# Substitutions in an antibody Fv against an *Arthrobacter* acyl carrier protein

The binder covered a largely helical, acidic surface of an *Arthrobacter* acyl carrier protein, where aspartates and glutamates flank exposed nonpolar side chains.

Target: MSVDAVRTELTPFLAEAADLAEDRIRPDSHLLEDLEMDSLSVLELTVFTEDTFGVSVEDEFKEAIGNPDLRKDMTVDWLARLIDERSNADAD

Starting Fv: VH: EVQLVQSGAEVKKPGASVKVSCKASGYVSYFREMSWVRQAPGQRLEWMGYIDYMIDIEKYNEKFTGRVTITRDTSASTAYMELSSLRSEDTAVYYCARNFFFQAKGGVIIEYYWGQGTLVTVSS VL: DIQMTQSPSSLSASVGDRVTITCRASQDIRRRLNWYQQKPGKAPKLLLYYTDKLQSGVPSRFSGSGSGTDYTLTISSLQPEDFATYFCQQYRRRPLTFGGGTKVEIK

Predicted starting complex, target first:
């Protein structure tokens, strides 16, 4: 699955969580600052990701949130790339 | 087992401040937050604000703008809520409440733990 | 702020009765709604989260439903320990807001 395909699957979930129209969810939208996700929303997104793509990203969220250098880059595109990379690494 | 133990009842005069403590034991370190909620006699519960320990942000109800400060002492496992410029309508039971969020089969599980409450009486 | 209107404010019921409590939000809360039980002199206890999900240790006679602005808590067969005050609470937007409560009394 490509990064663009992953982002397309994420968009409806993110739009609902952020209370935005889907066309307002952009690759450079920051999950915490632009979409205003908190710990609960992040965990809900982690569950959605596991259910939809079969990958666990909880540890990457915790690491990124705790590191200011990583935290600034937590965009929709960052997540889509992470999921794509983990999906390809776990392919059987 | 998680327990939240709050400081004892307080009687204050108008214009004073109160600082309520909430000590946690039985710690679990997943996605979590601490809220402060009050209940005046015969009234609904009223959310005052919270701290999100994971993302390290605090947010407050605008009703209390400038009067509420939520802080923590991580080394003592204690959170504090300070309410300044007290008025008689601030007479209430003040609760701390800790939420834990877990990923499990079938979604997100929420666990709530509440302190026993702290009565703050504001009178002349 | 999202206003939560709860009804009825009180009701009288007998053990075994089916009890229904409603909660209306002033705007769509996307099912982000909790239900609490509170007994006199005690802190609230979470019963349901996300409209219809049971908290651990809560009996299955408690159920929830709803979407958009209209939500319902149902107790299918009231038990003696269920006489309490019940509150809804939205968590869609800050500030978090609570309903006015419904006191369930023994008839």
């Amino acid at each position: 699955m490509s990064v663009d395909a992953v982002r397309t699957e994420l968009t409806p979930f993110l739009a609902e969580a952020a209370d935005l129209a889907e066309d307002r969810i952009r690759p450079d939208s920051h999950l915490l600052e632009d979409l205003e996700m908190d710990s609960l929303s992040v965990l809900e997104l982690t569950v959605f990701t596991e259910d939809t793509f079969g990958v666990s990203v909880e540890d990457e969220f915790k690491e990124a949130i705790g590191n200011p250098d990583l935290r600034k880059d937590m965009t929709v595109d960052w997540l889509a790339r992470l999921i794509d990379e983990r999906s390809n690494a776990d392919a059987d | 087992e998680v327990q939240l133990v709050q400081s004892g009842a307080e009687v204050k005069k108008p214009g004073a401040s109160v600082k309520v403590s909430c000590k946690a034991s039985g710690y679990v370190s997943y996605f979590r937050e601490m809220s402060w909620v009050r209940q005046a006699p015969g009234q609904r519960l009223e959310w005052m604000g919270y701290i999100d320990y994971m993302i390290d942000i605090e947010k407050y109800n605008e009703k209390f703008t400038g009067r509420v400060t939520i802080t923590r002492d991580t080394s003592a496992s204690t959170a504090y809520m300070e309410l300044s410029s007290l008025r008689s309508e601030d007479t209430a039971v003040y609760y701390c409440a800790r939420n834990f969020f877990f990923q499990a089969k079938g979604g997100v599980i929420i666990e709530y733990y509440w302190g026993q409450g702290t009565l703050v009486t504001v009178s002349s | 702020d999202i206003q939560m209107t709860q009804s009825p404010s009180s009701l009288s019921a007998s053990v075994g009765d089916r009890v229904t409590i409603t909660c209306r939000a002033s705007q769509d809360i996307r099912r982000r709604l909790n239900w609490y039980q509170q007994k006199p002199g005690k802190a609230p206890k979470l019963l349901l989260y996300y409209t219809d999900k049971l908290q651990s240790g809560v009996p299955s006679r408690f159920s929830g439903s709803g979407s958009g602005t209209d939500y319902t808590l149902t107790i299918s067969s009231l038990q003696p320990e269920d006489f309490a005050t019940y509150f809804c609470q939205q968590y869609r937007r800050r500030p978090l807001t609570f309903g006015g409560g419904t006191k369930v009394e023994i008839k």

All structures and binding changes were computed by structure prediction, and none was measured. Numbering is sequential along each chain. The starting design served as the first lead.

## Light-chain arginines at the acidic rim

The light-chain Arg30→Ser mutant was predicted to bind neither more strongly nor more weakly than the starting design. A salt bridge to target Asp19 gave way to a hydrogen bond with target Glu16, which may have compensated.

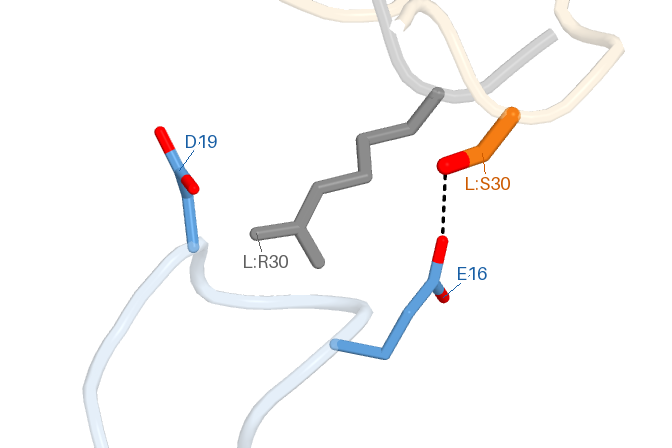
Light-chain Arg30→Ser near target Glu16 and Asp19, with the old side chain gray, the new one orange and target residues blue. Dashes in these pictures mark polar contacts in a single prediction; the text follows the consensus of the predictions, so the two can differ.

The predicted effect of light-chain Arg93→Asp on binding was severely detrimental. The arginine had lain against target Asp19 in a salt bridge. The mutant could not be placed reliably, but reversing the charge probably turned attraction into repulsion.

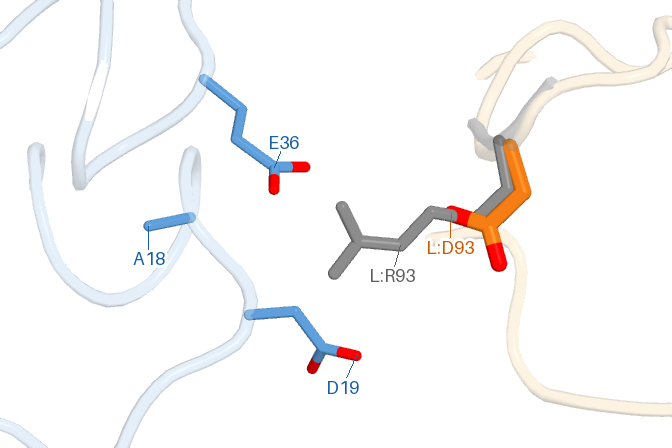
Light-chain Arg93→Asp, overlaid on the earlier pose, near target Ala18, Asp19 and Glu36.

## Heavy-chain CDR-H2 and CDR-H3

With heavy-chain Ile55→Tyr, the modelled interaction lost much of its strength, and no dependable pose emerged. Isoleucine had rested against target Asp38 and Ile65, its backbone hydrogen-bonded to target Arg71. The aromatic ring may have been too bulky for this space.

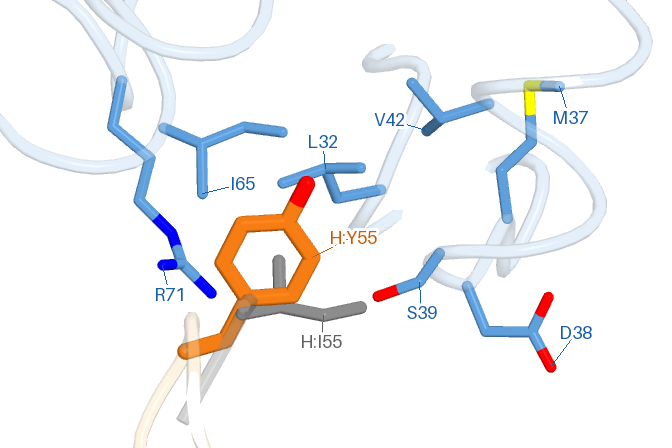
Heavy-chain Ile55→Tyr, overlaid on the earlier pose, near target Leu32, Asp38, Ile65 and Arg71.

The heavy-chain Gln103→Asp mutant was a weaker predicted binder than the current lead. Glutamine had touched target Val47 and hydrogen-bonded to target Glu50, whereas aspartate made no lasting contact. It is shorter and cannot donate that bond, and Glu50 may have repelled it.

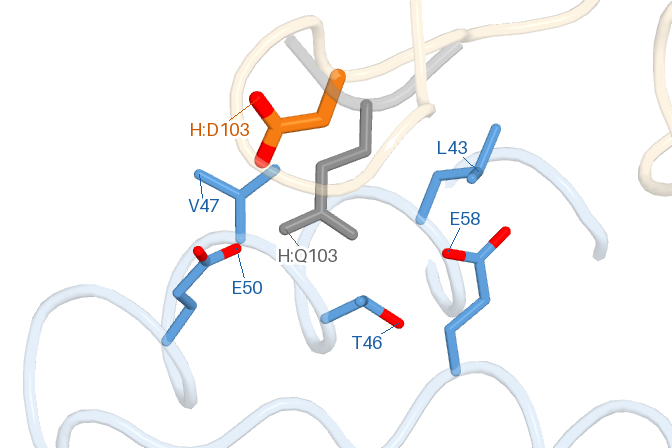
Heavy-chain Gln103→Asp near target Thr46, Val47 and Glu50.

## Light-chain CDR-L1 and CDR-L3

Light-chain Arg32→His had a favorable effect on predicted binding, and this mutant became the current lead. Arginine had formed salt bridges with target Glu16 and Glu44; histidine lay against Glu44 and hydrogen-bonded to it. Light-chain Arg92 took up a salt bridge to Glu16, and heavy-chain Tyr30 and Phe31 reached target Lys62. The compact ring may have let the whole Fv sit more closely.

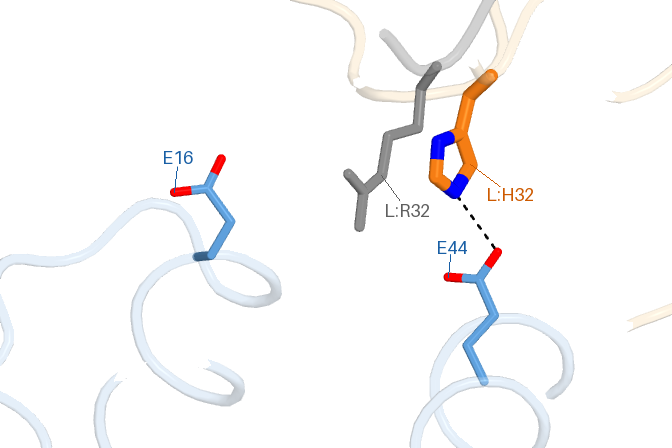
Light-chain Arg32→His beside target Glu16 and Glu44.

The modelled interaction of the light-chain Arg93→Gly mutant lost strength against the new lead. Arginine had paired with target Asp19 and hydrogen-bonded to the backbone of target Glu16 and Ala17, and glycine kept none of this. Some heavy-chain packing also disappeared. Together with the aspartate mutant, this suggested that the arginine's own contacts mattered, beyond simply avoiding repulsion.

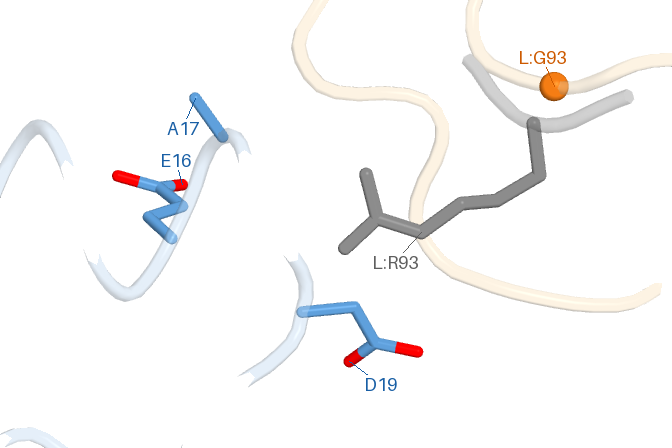
Light-chain Arg93→Gly near target Glu16, Ala17 and Asp19.

## Heavy-chain CDR-H3 over the central helix

Built from the current lead, heavy-chain Val108→Glu was expected to be a far weaker binder. Valine had nestled against target Leu43 and Glu44, but glutamate found no stable partner. The pose shifted, and heavy-chain Phe100 and Phe102 replaced Phe101 on target Leu40. A carboxylate was probably unwelcome between a leucine and another acid.

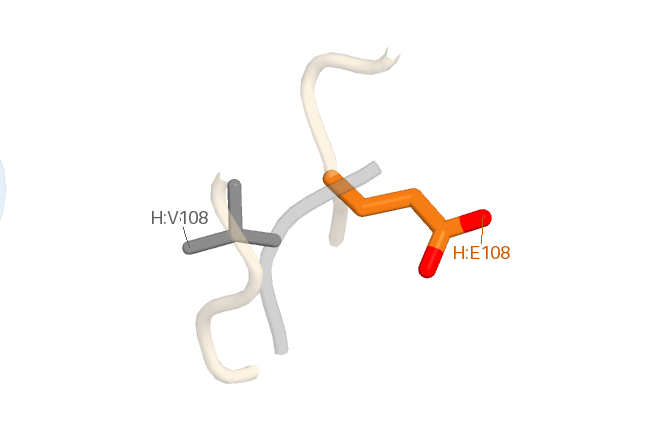
Heavy-chain Val108→Glu, with the old binder overlaid on the new pose and no target residue near enough to draw.

The computed effect of heavy-chain Phe101→Glu on binding was strongly detrimental, with no trustworthy pose. Phenylalanine had covered target Leu40, a nonpolar contact that a charged side chain would be unlikely to replace.

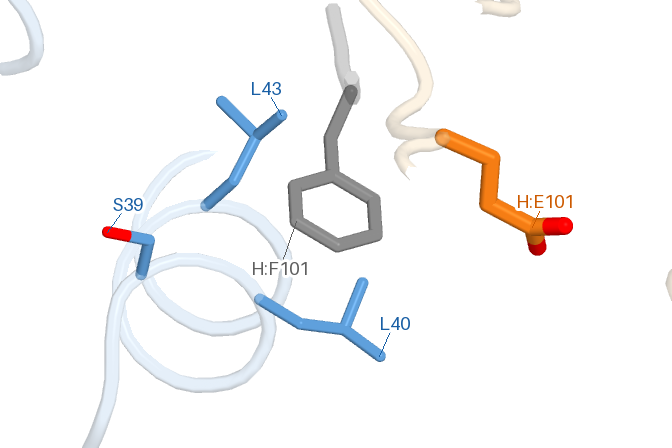
Heavy-chain Phe101→Glu, overlaid on the earlier pose, near target Ser39, Leu40 and Leu43.

Heavy-chain Val108→Gly sharply weakened the modelled interaction and left the placement uncertain. Glycine added no charge, so the loss of valine's packing against target Leu43 and Glu44 could explain both mutants at this position. Greater loop flexibility may also have contributed.

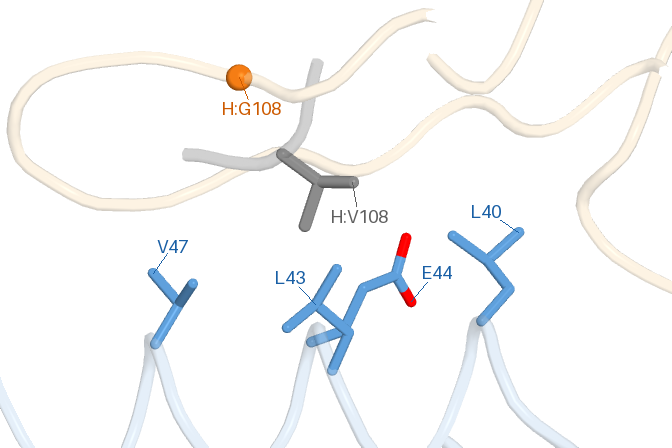
Heavy-chain Val108→Gly, overlaid on the earlier pose, near target Leu40, Leu43, Glu44 and Val47.

The heavy-chain Phe101→Asp mutant was predicted to bind far more weakly than the current lead. Aspartate did not engage the target. Heavy-chain Phe100 moved onto target Leu40, while heavy-chain Phe31 and Gln103 lost packing contacts. As with glutamate, exchanging a nonpolar ring for an acid was the likely cause.

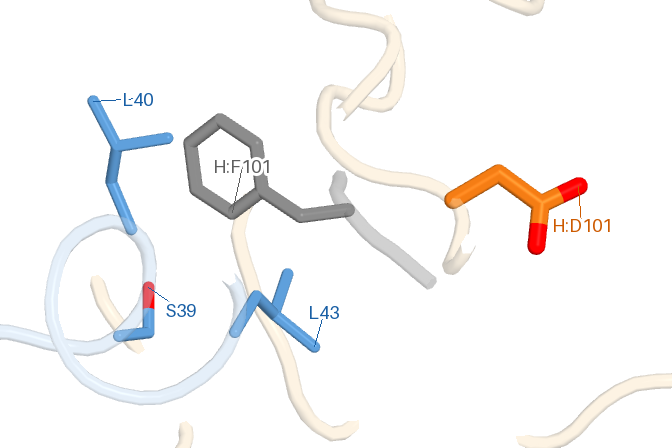
Heavy-chain Phe101→Asp near target Ser39, Leu40 and Leu43.

## Heavy-chain CDR-H1 and CDR-H2 around target Asp38 and Ser39

The predicted effect of heavy-chain Glu33→Ile on binding was favorable, and the substitution was carried forward. Glutamate had sat near the like-charged target Asp38 in the starting design and made no persistent contact in the lead. Isoleucine settled against target Ser39, and light-chain Arg94 gained a salt bridge to target Glu36. Both the added packing and the removed charge plausibly helped.

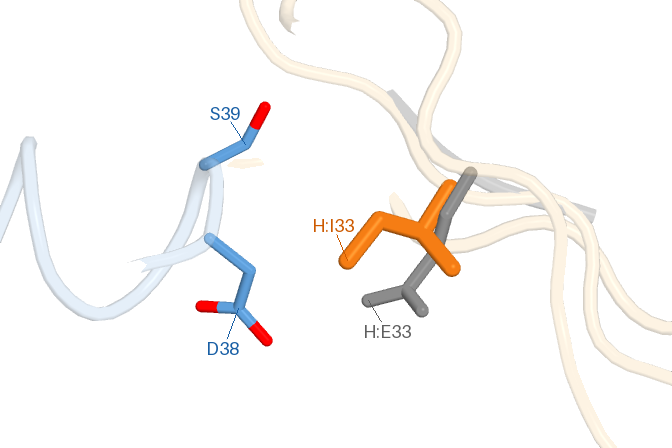
Heavy-chain Glu33→Ile beside target Asp38 and Ser39.

The heavy-chain Ile55→Val mutant lost modelled binding strength against this lead. Valine kept the contacts with target Leu32 and Asp38 and the backbone bond to target Arg71 but, one carbon smaller, no longer reached target Ile65. Given the tyrosine result, the site appeared to select closely for size.

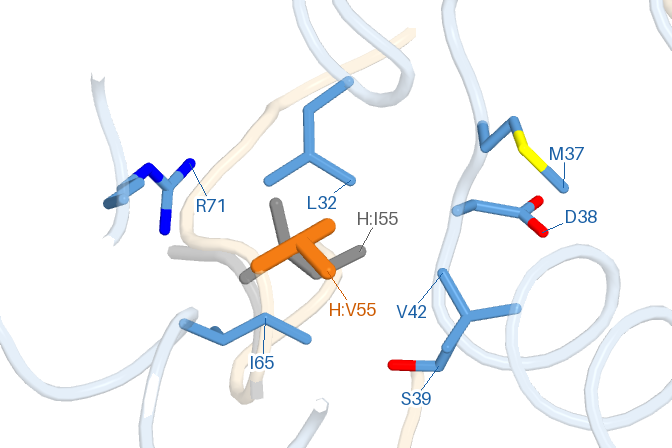
Heavy-chain Ile55→Val near target Leu32, Asp38, Ile65 and Arg71.

Heavy-chain Asp52→Ser gave a much weaker predicted binder that could not be positioned with confidence. Although close to the like-charged target Asp38, the aspartate had hydrogen-bonded to the side chain and backbone of target Ser39. Those bonds apparently outweighed any repulsion.

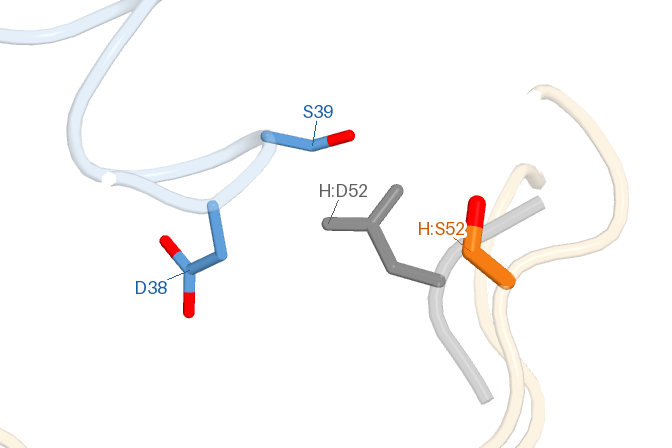
Heavy-chain Asp52→Ser, overlaid on the earlier pose, near target Asp38 and Ser39.

Heavy-chain Arg32→Asn had a favorable effect on computed binding, and the mutant became the current lead. Old and new side chains only grazed target Ser39, so their direct contacts did not explain the gain. The effect may have been indirect, since heavy-chain Ile33 now also met target Asp38 and heavy-chain Val108 reached target Leu40.

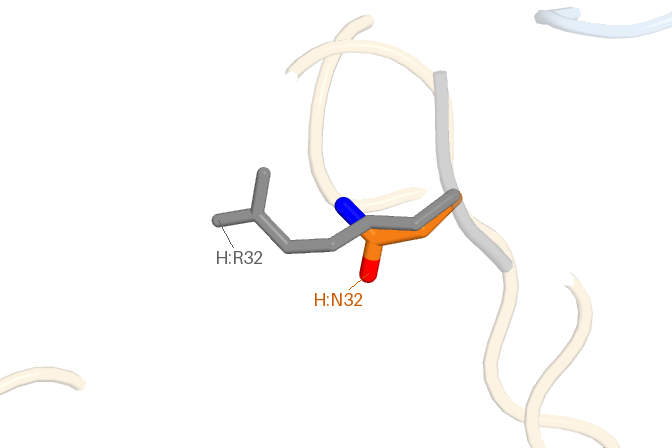
Heavy-chain Arg32→Asn, with no target residue near enough to draw.

## Side chains of CDR-H3, CDR-H1 and CDR-L3

The modelled interaction of the heavy-chain Gln103→Trp mutant lost strength against the current lead. Tryptophan spread over target Leu43, Val47 and Glu50 but gave up glutamine's hydrogen bonds to target Thr46 and Glu50. Heavy-chain Ile33 and Val108 also lost some packing. The aspartate mutant had likewise lacked the Glu50 bond, which suggested that a well-placed donor mattered more than bulk.

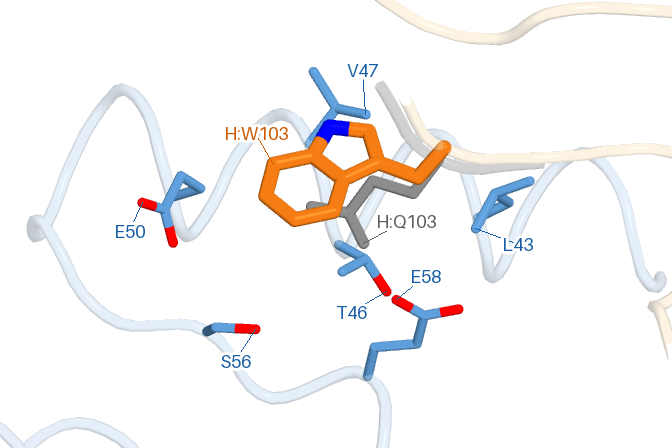
Heavy-chain Gln103→Trp near target Leu43, Thr46, Val47 and Glu50.

The heavy-chain Ile33→Gly mutant, built from the same lead, was the weaker predicted binder. Packing against target Asp38 and Ser39 vanished, as did the salt bridge from heavy-chain Lys59 to target Glu36. Since glycine is also uncharged, isoleucine's advantage probably came at least partly from filling this space.

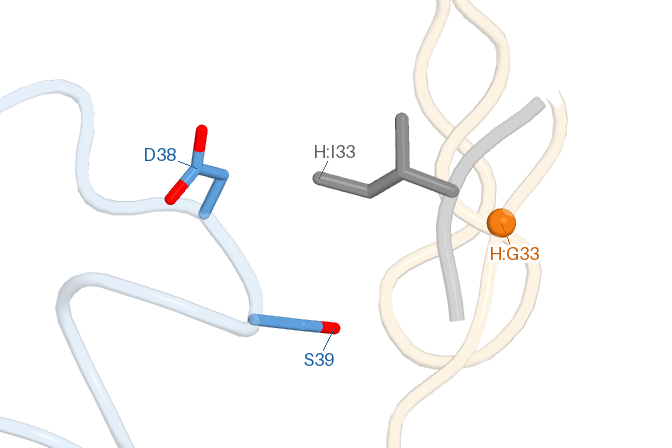
Heavy-chain Ile33→Gly beside target Asp38 and Ser39.

The predicted effect of light-chain Arg92→Tyr on binding was neutral, and the lead was unchanged. Arginine had held target Glu16 through packing, a salt bridge and a bond to its backbone. Tyrosine made a hydrogen bond to Glu16, which apparently sufficed even though light-chain Arg93 lost contacts with target Glu16 and Ala17.

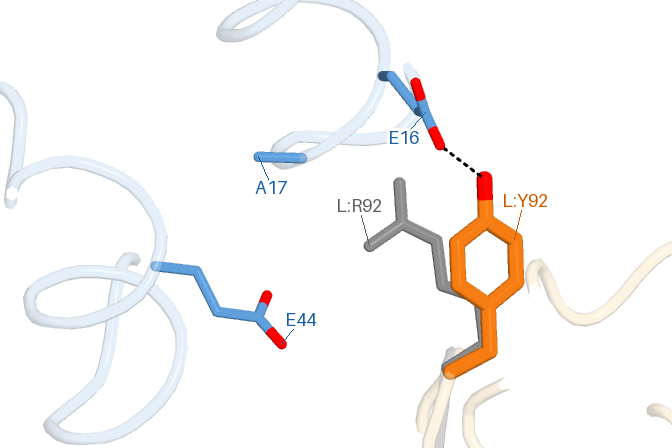
Light-chain Arg92→Tyr near target Glu16, Ala17 and Glu44.

## The resulting interface

The best design combined light-chain Arg32→His + heavy-chain Glu33→Ile + heavy-chain Arg32→Asn. It was predicted to bind far more strongly than the starting design, with a confidently modelled interface.

Final Fv: VH: EVQLVQSGAEVKKPGASVKVSCKASGYVSYFNIMSWVRQAPGQRLEWMGYIDYMIDIEKYNEKFTGRVTITRDTSASTAYMELSSLRSEDTAVYYCARNFFFQAKGGVIIEYYWGQGTLVTVSS VL: DIQMTQSPSSLSASVGDRVTITCRASQDIRRHLNWYQQKPGKAPKLLLYYTDKLQSGVPSRFSGSGSGTDYTLTISSLQPEDFATYFCQQYRRRPLTFGGGTKVEIK

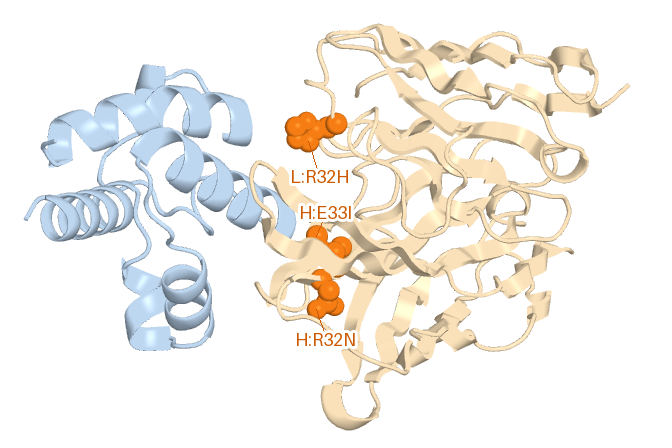
The final complex, with the target pale blue, the binder pale orange and side chains that differ from the start as orange spheres.

The predictions favored nonpolar side chains over the target's central helix: heavy-chain Phe101 on Leu40, and heavy-chain Val108 on Leu40, Leu43 and Glu44. They also favored isoleucine at heavy-chain position 33, against target Asp38 and Ser39, and at heavy-chain position 55, where it reached target Ile65.

Among polar contacts, they favored heavy-chain Asp52 bonding to target Ser39, heavy-chain Gln103 bonding to target Thr46 and Glu50, and light-chain Arg93 pairing with target Asp19. Positive charge was not needed everywhere on this acidic surface. Light-chain positions 30 and 92 tolerated neutral hydrogen-bond donors, while histidine at light-chain position 32 and asparagine at heavy-chain position 32 each outperformed arginine.

The predictions disfavored new acidic side chains wherever they were tried, glycine in place of a contacting residue, bulky aromatics at heavy-chain positions 55 and 103, and shortening of heavy-chain Ile55 or Asp52.